Mutating a minibinder against dynein light chain roadblock

The target is dynein light chain roadblock, a small accessory subunit of the dynein motor. The site spans part of its beta sheet and the helices on either side.

Target sequence: MADVEETLKRIQGQKGVQGIIIVNSEGIPIKSTMDNQTTVQYASLMHQLVMKARGSVRDIDCQNDLTFLRIRSKKNEIMIAPDKDYFLIVIQQPTE

Starting binder, 81 residues: MSAAERLLRALRIIERAAEGRLRRAPLREGYPYALEVYDSPLDENGEPEEPTPALVIFLKDEDEIDRLADYIERAARALLQ

Predicted structure:
Amino acid sequence: MADVEETLKRIQGQKGVQGIIIVNSEGIPIKSTMDNQTTVQYASLMHQLVMKARGSVRDIDCQNDLTFLRIRSKKNEIMIAPDKDYFLIVIQQPTE
Amino acid sequence: MSAAERLLRALRIIERAAEGRLRRAPLREGYPYALEVYDSPLDENGEPEEPTPALVIFLKDEDEIDRLADYIERAARALLQ
């Protein structure tokens, strides 16, 4: 647990990182550096996307394991790392 | 592997991405959005084994973003060929 907190601090300190949200397998945010409205919006939308994608991969082939996805736009990037019990959302501005 | 250990691994992958160690595909003109999918575990040194995306889907507008769950499903299937 101390290692998780240290890693979160390092991620938050990276250039352009706007926020970090950790969501449990039920879609409930358990940790967030962002305001409540933003946290709930990202958690709900990304949980739906991840659950559908993971279910589809399991049905097709258990050999494939999605480790990371990124949704990019000119304004920011949304990084998603799915895990069995959690999934992680980080928002980062993509510039210098 | 415990839940905490899996969480830390996922955090380390995100940390490497935030540091710029996972390559971004160039955006295409006329496609302001992209979905990048990676199958990139970390090696013994904590570096991504495959820093380039396994699949990139370029998106034209917000309506296509609303279909991201379908694109994620297609991306997973495409990794199998």
């Amino acid at each position: 647990m101390a290692d998780v907190e240290e890693t979160l601090k390092r991620i938050q300190g990276q250039k352009g990182v706007q926020g970090i949200i950790i969501v449990n397998s039920e879609g409930i945010p358990i940790k967030s550096t962002m305001d409540n409205q933003t946290t709930v919006q990202y958690a709900s939308l990304m949980h739906q996307l991840v659950m559908k994608a993971r279910g589809s991969v399991r049905d097709i082939d258990c050999q494939n394991d999605l480790t990371f996805l990124r949704i990019r736009s000119k304004k920011n990037e949304i990084m998603i790392a799915p895990d069995k019990d959690y999934f992680l959302i980080v928002i980062q501005q993509p510039t210098e | 592997m415990s839940a905490a250990e899996r969480l830390l691994r996922a955090l380390r992958i995100i940390e490497r991405a935030a540091e710029g160690r996972l390559r971004r595909a160039p955006l295409r003109e006329g496609y302001p959005y992209a979905l990048e999918v990676y199958d990139s575990p970390l090696d013994e040194n904590g570096e991504p084994e495959e820093p380039t995306p396994a699949l990139v889907i370029f998106l034209k507008d917000e309506d296509e973003i609303d279909r991201l769950a379908d694109y994620i499903e297609r991306a997973a299937r495409a990794l199998l060929q």

The binder's first strand pairs with target T67 to R72. Its first helix lies against target V4, I11, F68 and L88, and its second against target L49, A53 and I60. All structures and binding outcomes here are computed, and none is measured. Each design is made from the best so far, the incumbent, and compared with it. Mutations always refer to the binder.

1. R23->Q, Y33->Q and L35->T go in together. In the starting binder, loop residue R23 grazes target R70, while on the strand Y33 rests against target S73 and L35 brushes target L69 to I71. The result is a large predicted loss, with no reliable binding pose. Making two bulky strand residues more polar may undermine the strand's support, but the mutations cannot be judged separately.

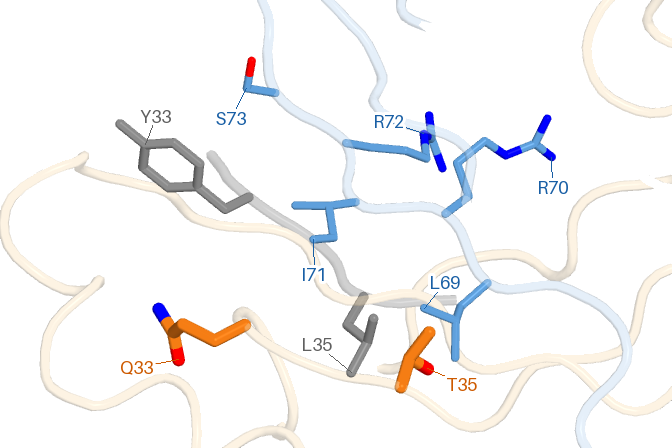
L35->T and Y33->Q on the earlier pose, with old side chains in gray, new ones in orange and target L69 to S73 in blue. Only one of the repeated predictions is pictured each time, with dashes for its possible hydrogen bonds; the text counts only contacts that most of the models share.

2. This design combines L22->W, I72->M and L79->I. Loop residue L22 touches target F68 and hydrogen bonds through its backbone to target R70. On the second helix, I72 meets target L49 and A53, while L79 has no consistent partner. The predicted loss is large, and the binder cannot be placed with confidence. Tryptophan may crowd the loop, or methionine may fit the helix contact poorly.

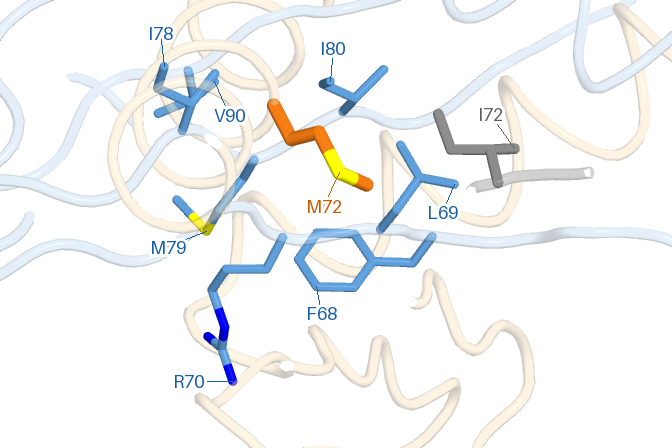
I72->M overlaid on the earlier pose, with target F68, L69, R70 and M79 among the residues drawn.

3. A18->M lengthens a first-helix alanine that touches target Q14 and makes a backbone hydrogen bond to target Q92. This gives a predicted gain and becomes the incumbent. M18 keeps the Q14 contact and reaches target I11 and M79, although the Q92 bond and a few other contacts drop out. The flexible, nonpolar side chain probably fills hydrophobic space that alanine cannot reach.

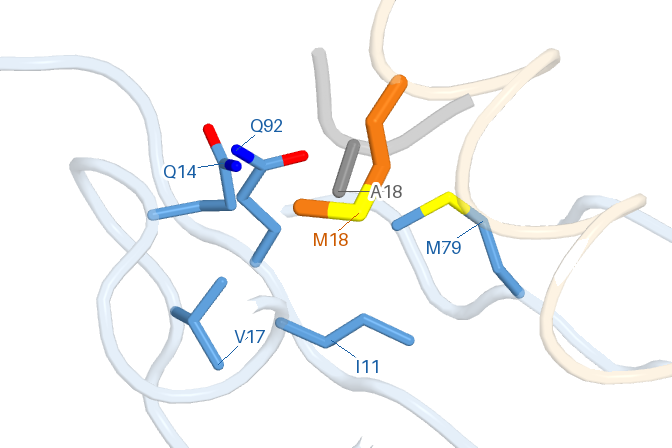
A18->M with target I11, Q14, V17, M79 and Q92.

4. With M18 carried forward, A34->G removes the methyl group from a strand residue whose backbone pairs with target R72. A large predicted loss follows, and no dependable pose emerges. Glycine can make the same hydrogen bond, so the likely cost is flexibility: the strand becomes harder to hold in its pairing conformation.

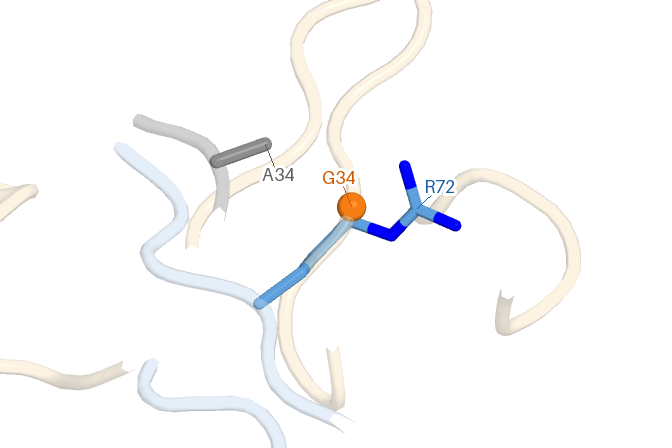
A34->G on the earlier pose, with target R72.

5. E73->D shortens a second-helix side chain that forms a salt bridge with target K52. Predicted binding is essentially unchanged, and the incumbent stays. D73 still touches the lysine but no longer forms the bridge. That suggests the ion pair contributes little, as is common where water competes for charged groups.

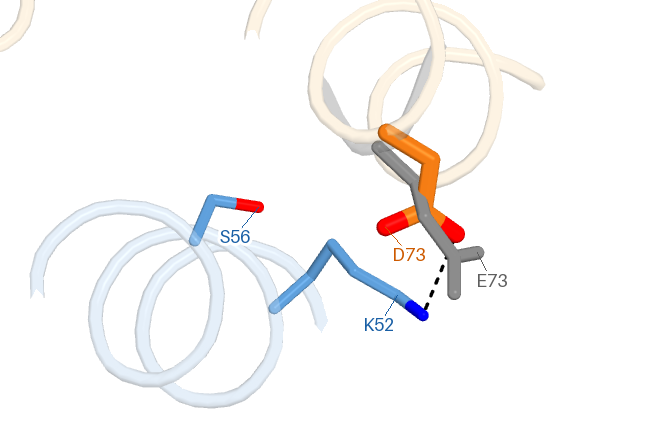
E73->D with target K52 and S56.

6. R24->Y replaces a loop arginine in mixed surroundings: it forms a salt bridge with target E77 and leans on target R72, but sits near the positive charges of both R72 and R70. The mutation brings a large predicted loss and leaves the pose unresolved. Any relief from repulsion is apparently outweighed, perhaps by losing the E77 pairing or by a poor fit for the rigid ring.

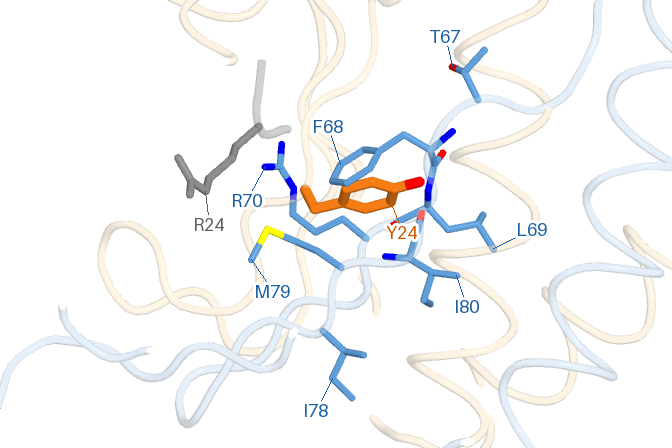
R24->Y laid onto the earlier pose, with target T67 to R70 and I78 to I80.

7. Y38->N changes a strand residue that pairs with the backbone of target T67 and F68, lies against F68 and hydrogen bonds to target R70. The outcome is a predicted loss. N38 keeps the pairing and still touches F68, but its R70 bond is gone, and binder I14 also leaves F68. The small amide probably covers this aromatic patch less well, though this design cannot separate the ring's role from the hydroxyl's.

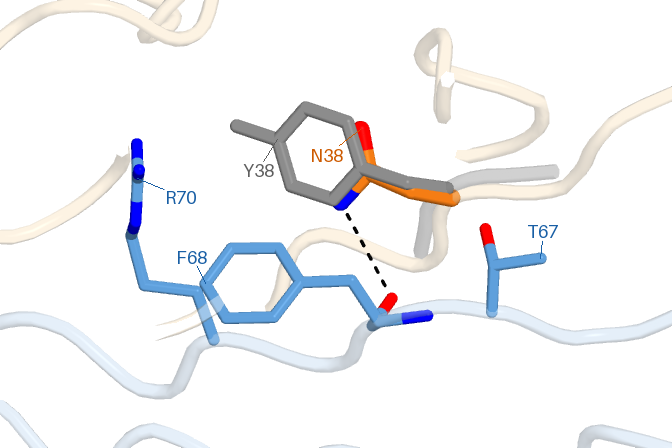
Y38->N with target T67, F68 and R70.

8. L11->T, E36->W and S40->N change helix, strand and loop at once. L11 sits among target V4, T7, L8, I11 and L88, E36 forms salt bridges with target R70 and R72, and S40 has a backbone hydrogen bond to target T67. Together they produce a large predicted loss. T11 no longer reaches V4, W36 keeps its backbone pairing and lies against the arginines without balancing their charge, and N40 only skims T67. Any of these could contribute.

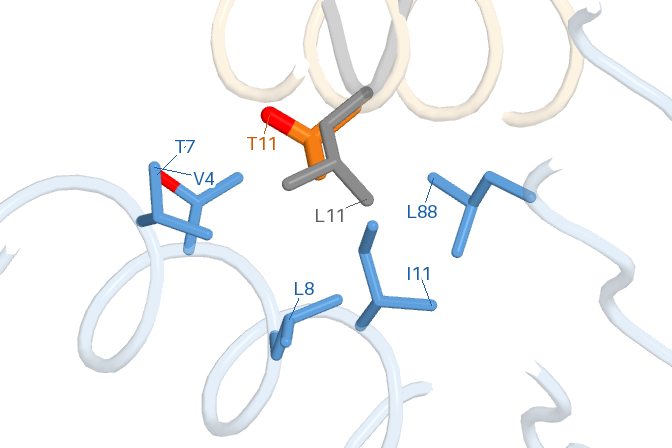
L11->T with target V4, T7, L8, I11 and L88.

9. L35->E puts a charge at a strand position that, in the incumbent, contacts target L49. The model returns a large predicted loss and no trustworthy pose. Burying a carboxylate among nonpolar side chains is costly, which is the likely explanation. A need for a hydrophobic residue would also fit design 1, where threonine occupies this position.

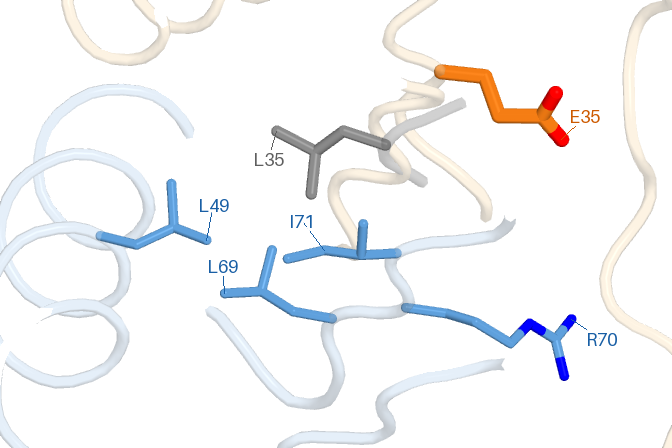
L35->E on the earlier pose, with target L49, L69, R70 and I71.

10. A25->V enlarges a loop residue whose backbone hydrogen bonds to target R72. For so modest a change, the predicted loss is large, and the binder's placement becomes uncertain. Valine branches close to the backbone and may disfavor the loop shape needed for that bond, but there are no new contacts to check this against.

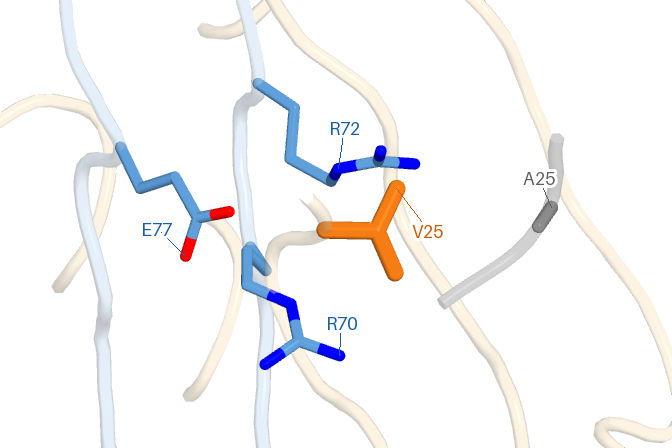
A25->V overlaid on the earlier pose, with target R70, R72 and E77.

11. P41->H replaces a loop proline that makes only glancing contact with target T67. It comes out as a predicted loss. H41 just brushes target N64, the backbone bond to target T67 shifts from binder S40 to D39, and binder I14 loses target F68. The direct contacts explain little, so proline may matter mainly for shaping the loop.

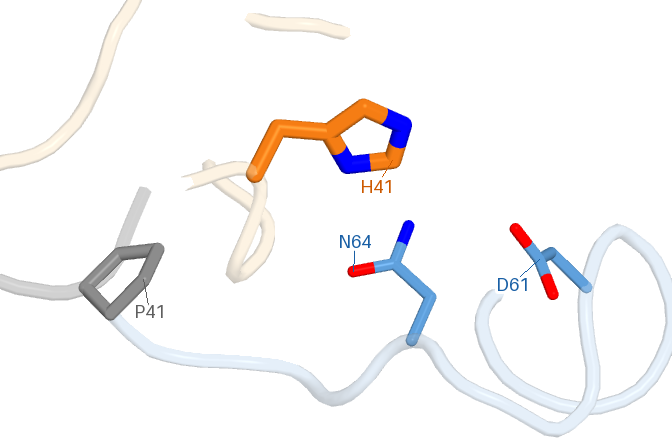
P41->H with target D61 and N64, the old binder laid onto the new pose.

12. D39->I swaps out a loop aspartate that touches and hydrogen bonds to target N64. There is no clear predicted gain or loss, so the incumbent keeps D39. I39 gives up the hydrogen bond, stays against N64 and adds target V57. The extra nonpolar contact may roughly repay the lost polar one.

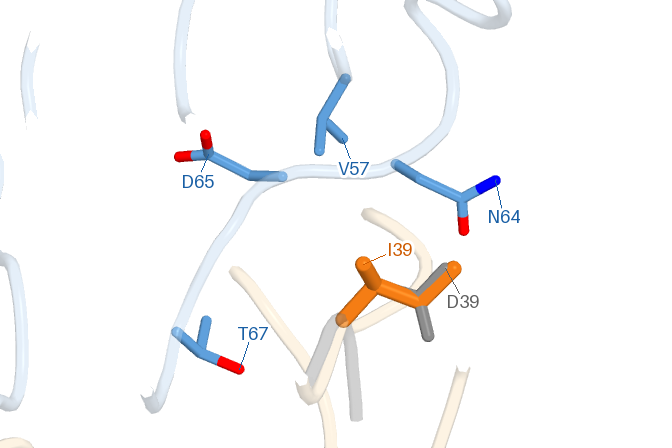
D39->I with target V57, N64, D65 and T67.

13. A17->D alters a first-helix alanine that rests on target F68. The design shows a large predicted loss, without a convincing pose. Aspartate is larger, charged and less comfortable in a helix, and it probably cannot stay hydrated so close to the phenyl ring.

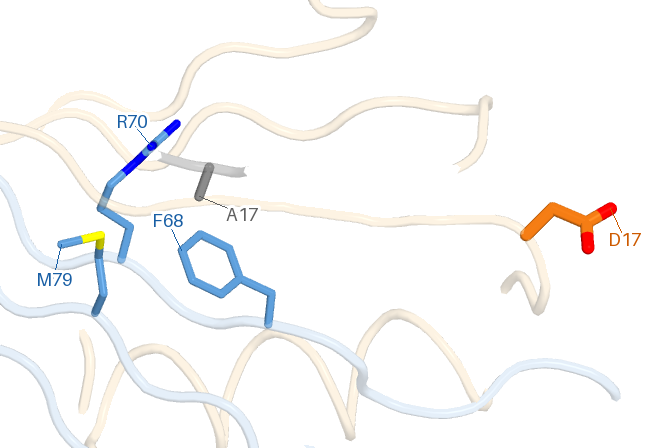
A17->D on the earlier pose, with target F68, R70 and M79.

14. L22->A trims the loop leucine that contacts target F68 and bonds through its backbone to target R70. This causes a large predicted loss. A22 retains the hydrogen bond but no longer reaches F68, which points to side-chain packing as the important contribution. Alongside the tryptophan in design 2, it hints that leucine is about the size this spot accepts, although that design has other mutations too.

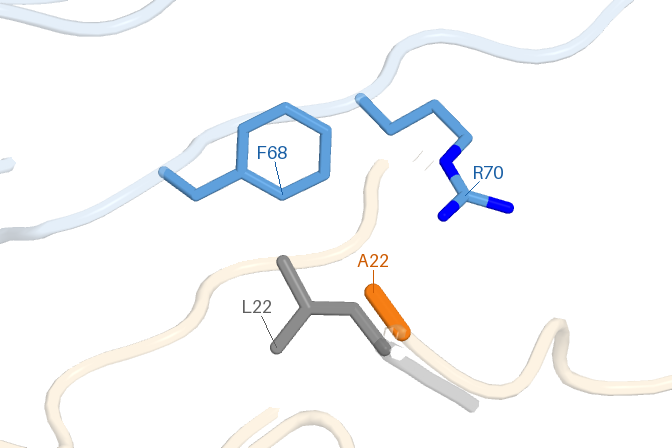
L22->A with target F68 and R70.

15. A10->I, Y38->F and L42->F are made together. A10 on the first helix touches target L88, Y38 has its strand pairing, its contact with target F68 and its bond to target R70, and loop residue L42 has no lasting contact. The combination yields a predicted gain and becomes the incumbent. I10 reaches target A81 and D83 as well as L88, F38 keeps the pairing and the F68 contact, and F42 settles against target T67 and F68. Broader nonpolar coverage is the likely reason, though no single mutation can be credited. The tyrosine's bond to R70 appears dispensable in this setting, which suggests the missing ring matters more in design 7.

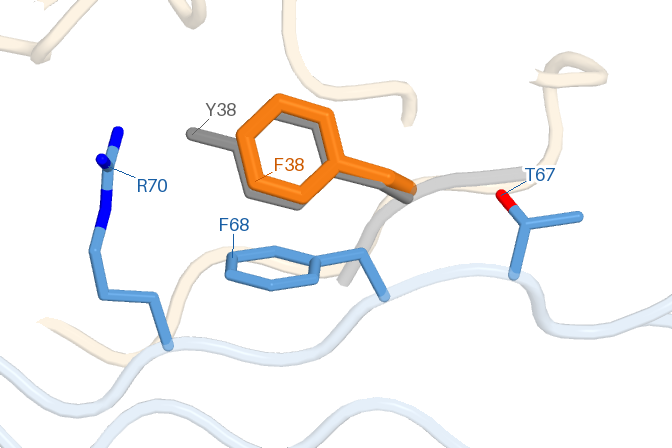
Y38->F with target T67, F68 and R70.

16. P32->A, P41->R and A69->P are added to that incumbent. P32 lightly touches target R72 to K74, P41 grazes target T67, and A69 on the second helix sits against target L49 and K52. A predicted loss results. P69 keeps both contacts, and A32 and R41 remain peripheral, but binder L35 loses target L69. The bond to target T67 again moves from binder S40 to D39, as in design 11. A reshaped loop or strain from proline in a helix could be responsible.

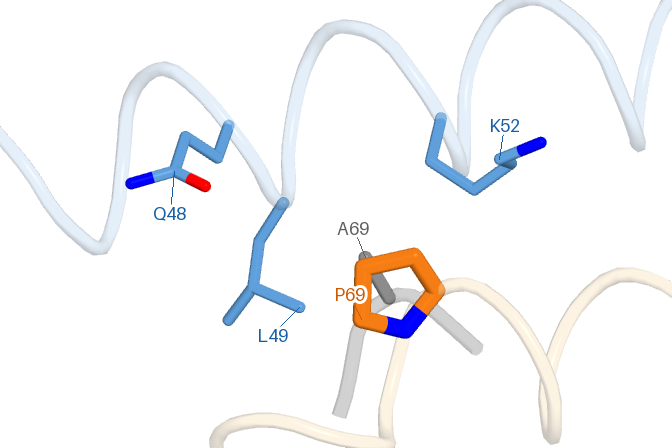
A69->P with target Q48, L49 and K52.

The best overall is design 15, which carries A10->I, A18->M, Y38->F and L42->F. It shows a large predicted gain over the start, and its interface is modelled with confidence.

Final sequence: MSAAERLLRILRIIERAMEGRLRRAPLREGYPYALEVFDSPFDENGEPEEPTPALVIFLKDEDEIDRLADYIERAARALLQ

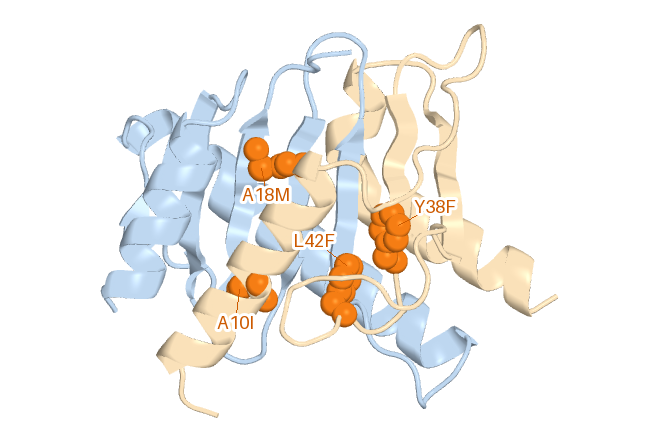
The final complex, with the target in pale blue, the binder in pale orange and the side chains that differ from the start as orange spheres.

For this target, the predictions favor a binder strand paired along target T67 to R72, with hydrophobic packing on both sides. On that strand they prefer alanine to glycine at 34, leucine at 35 and an aromatic ring at 38. Target F68 is best surrounded by nonpolar side chains, here binder I13, I14, A17, L22, F38 and F42. The favored first helix presents I10, L11 and a long hydrophobic residue at 18, while the second lays L68, A69 and I72 against target L49.

Among charged residues, the favored binder keeps R24 opposite target E77 and E36 opposite target R70 and R72, though E36 is never tested alone. Binder positions 39 and 73 tolerate the changes tried. The predictions argue against acids at 17 or 35, a shortened side chain at 22, tyrosine at 24, branching at 25 and replacing the proline at 41.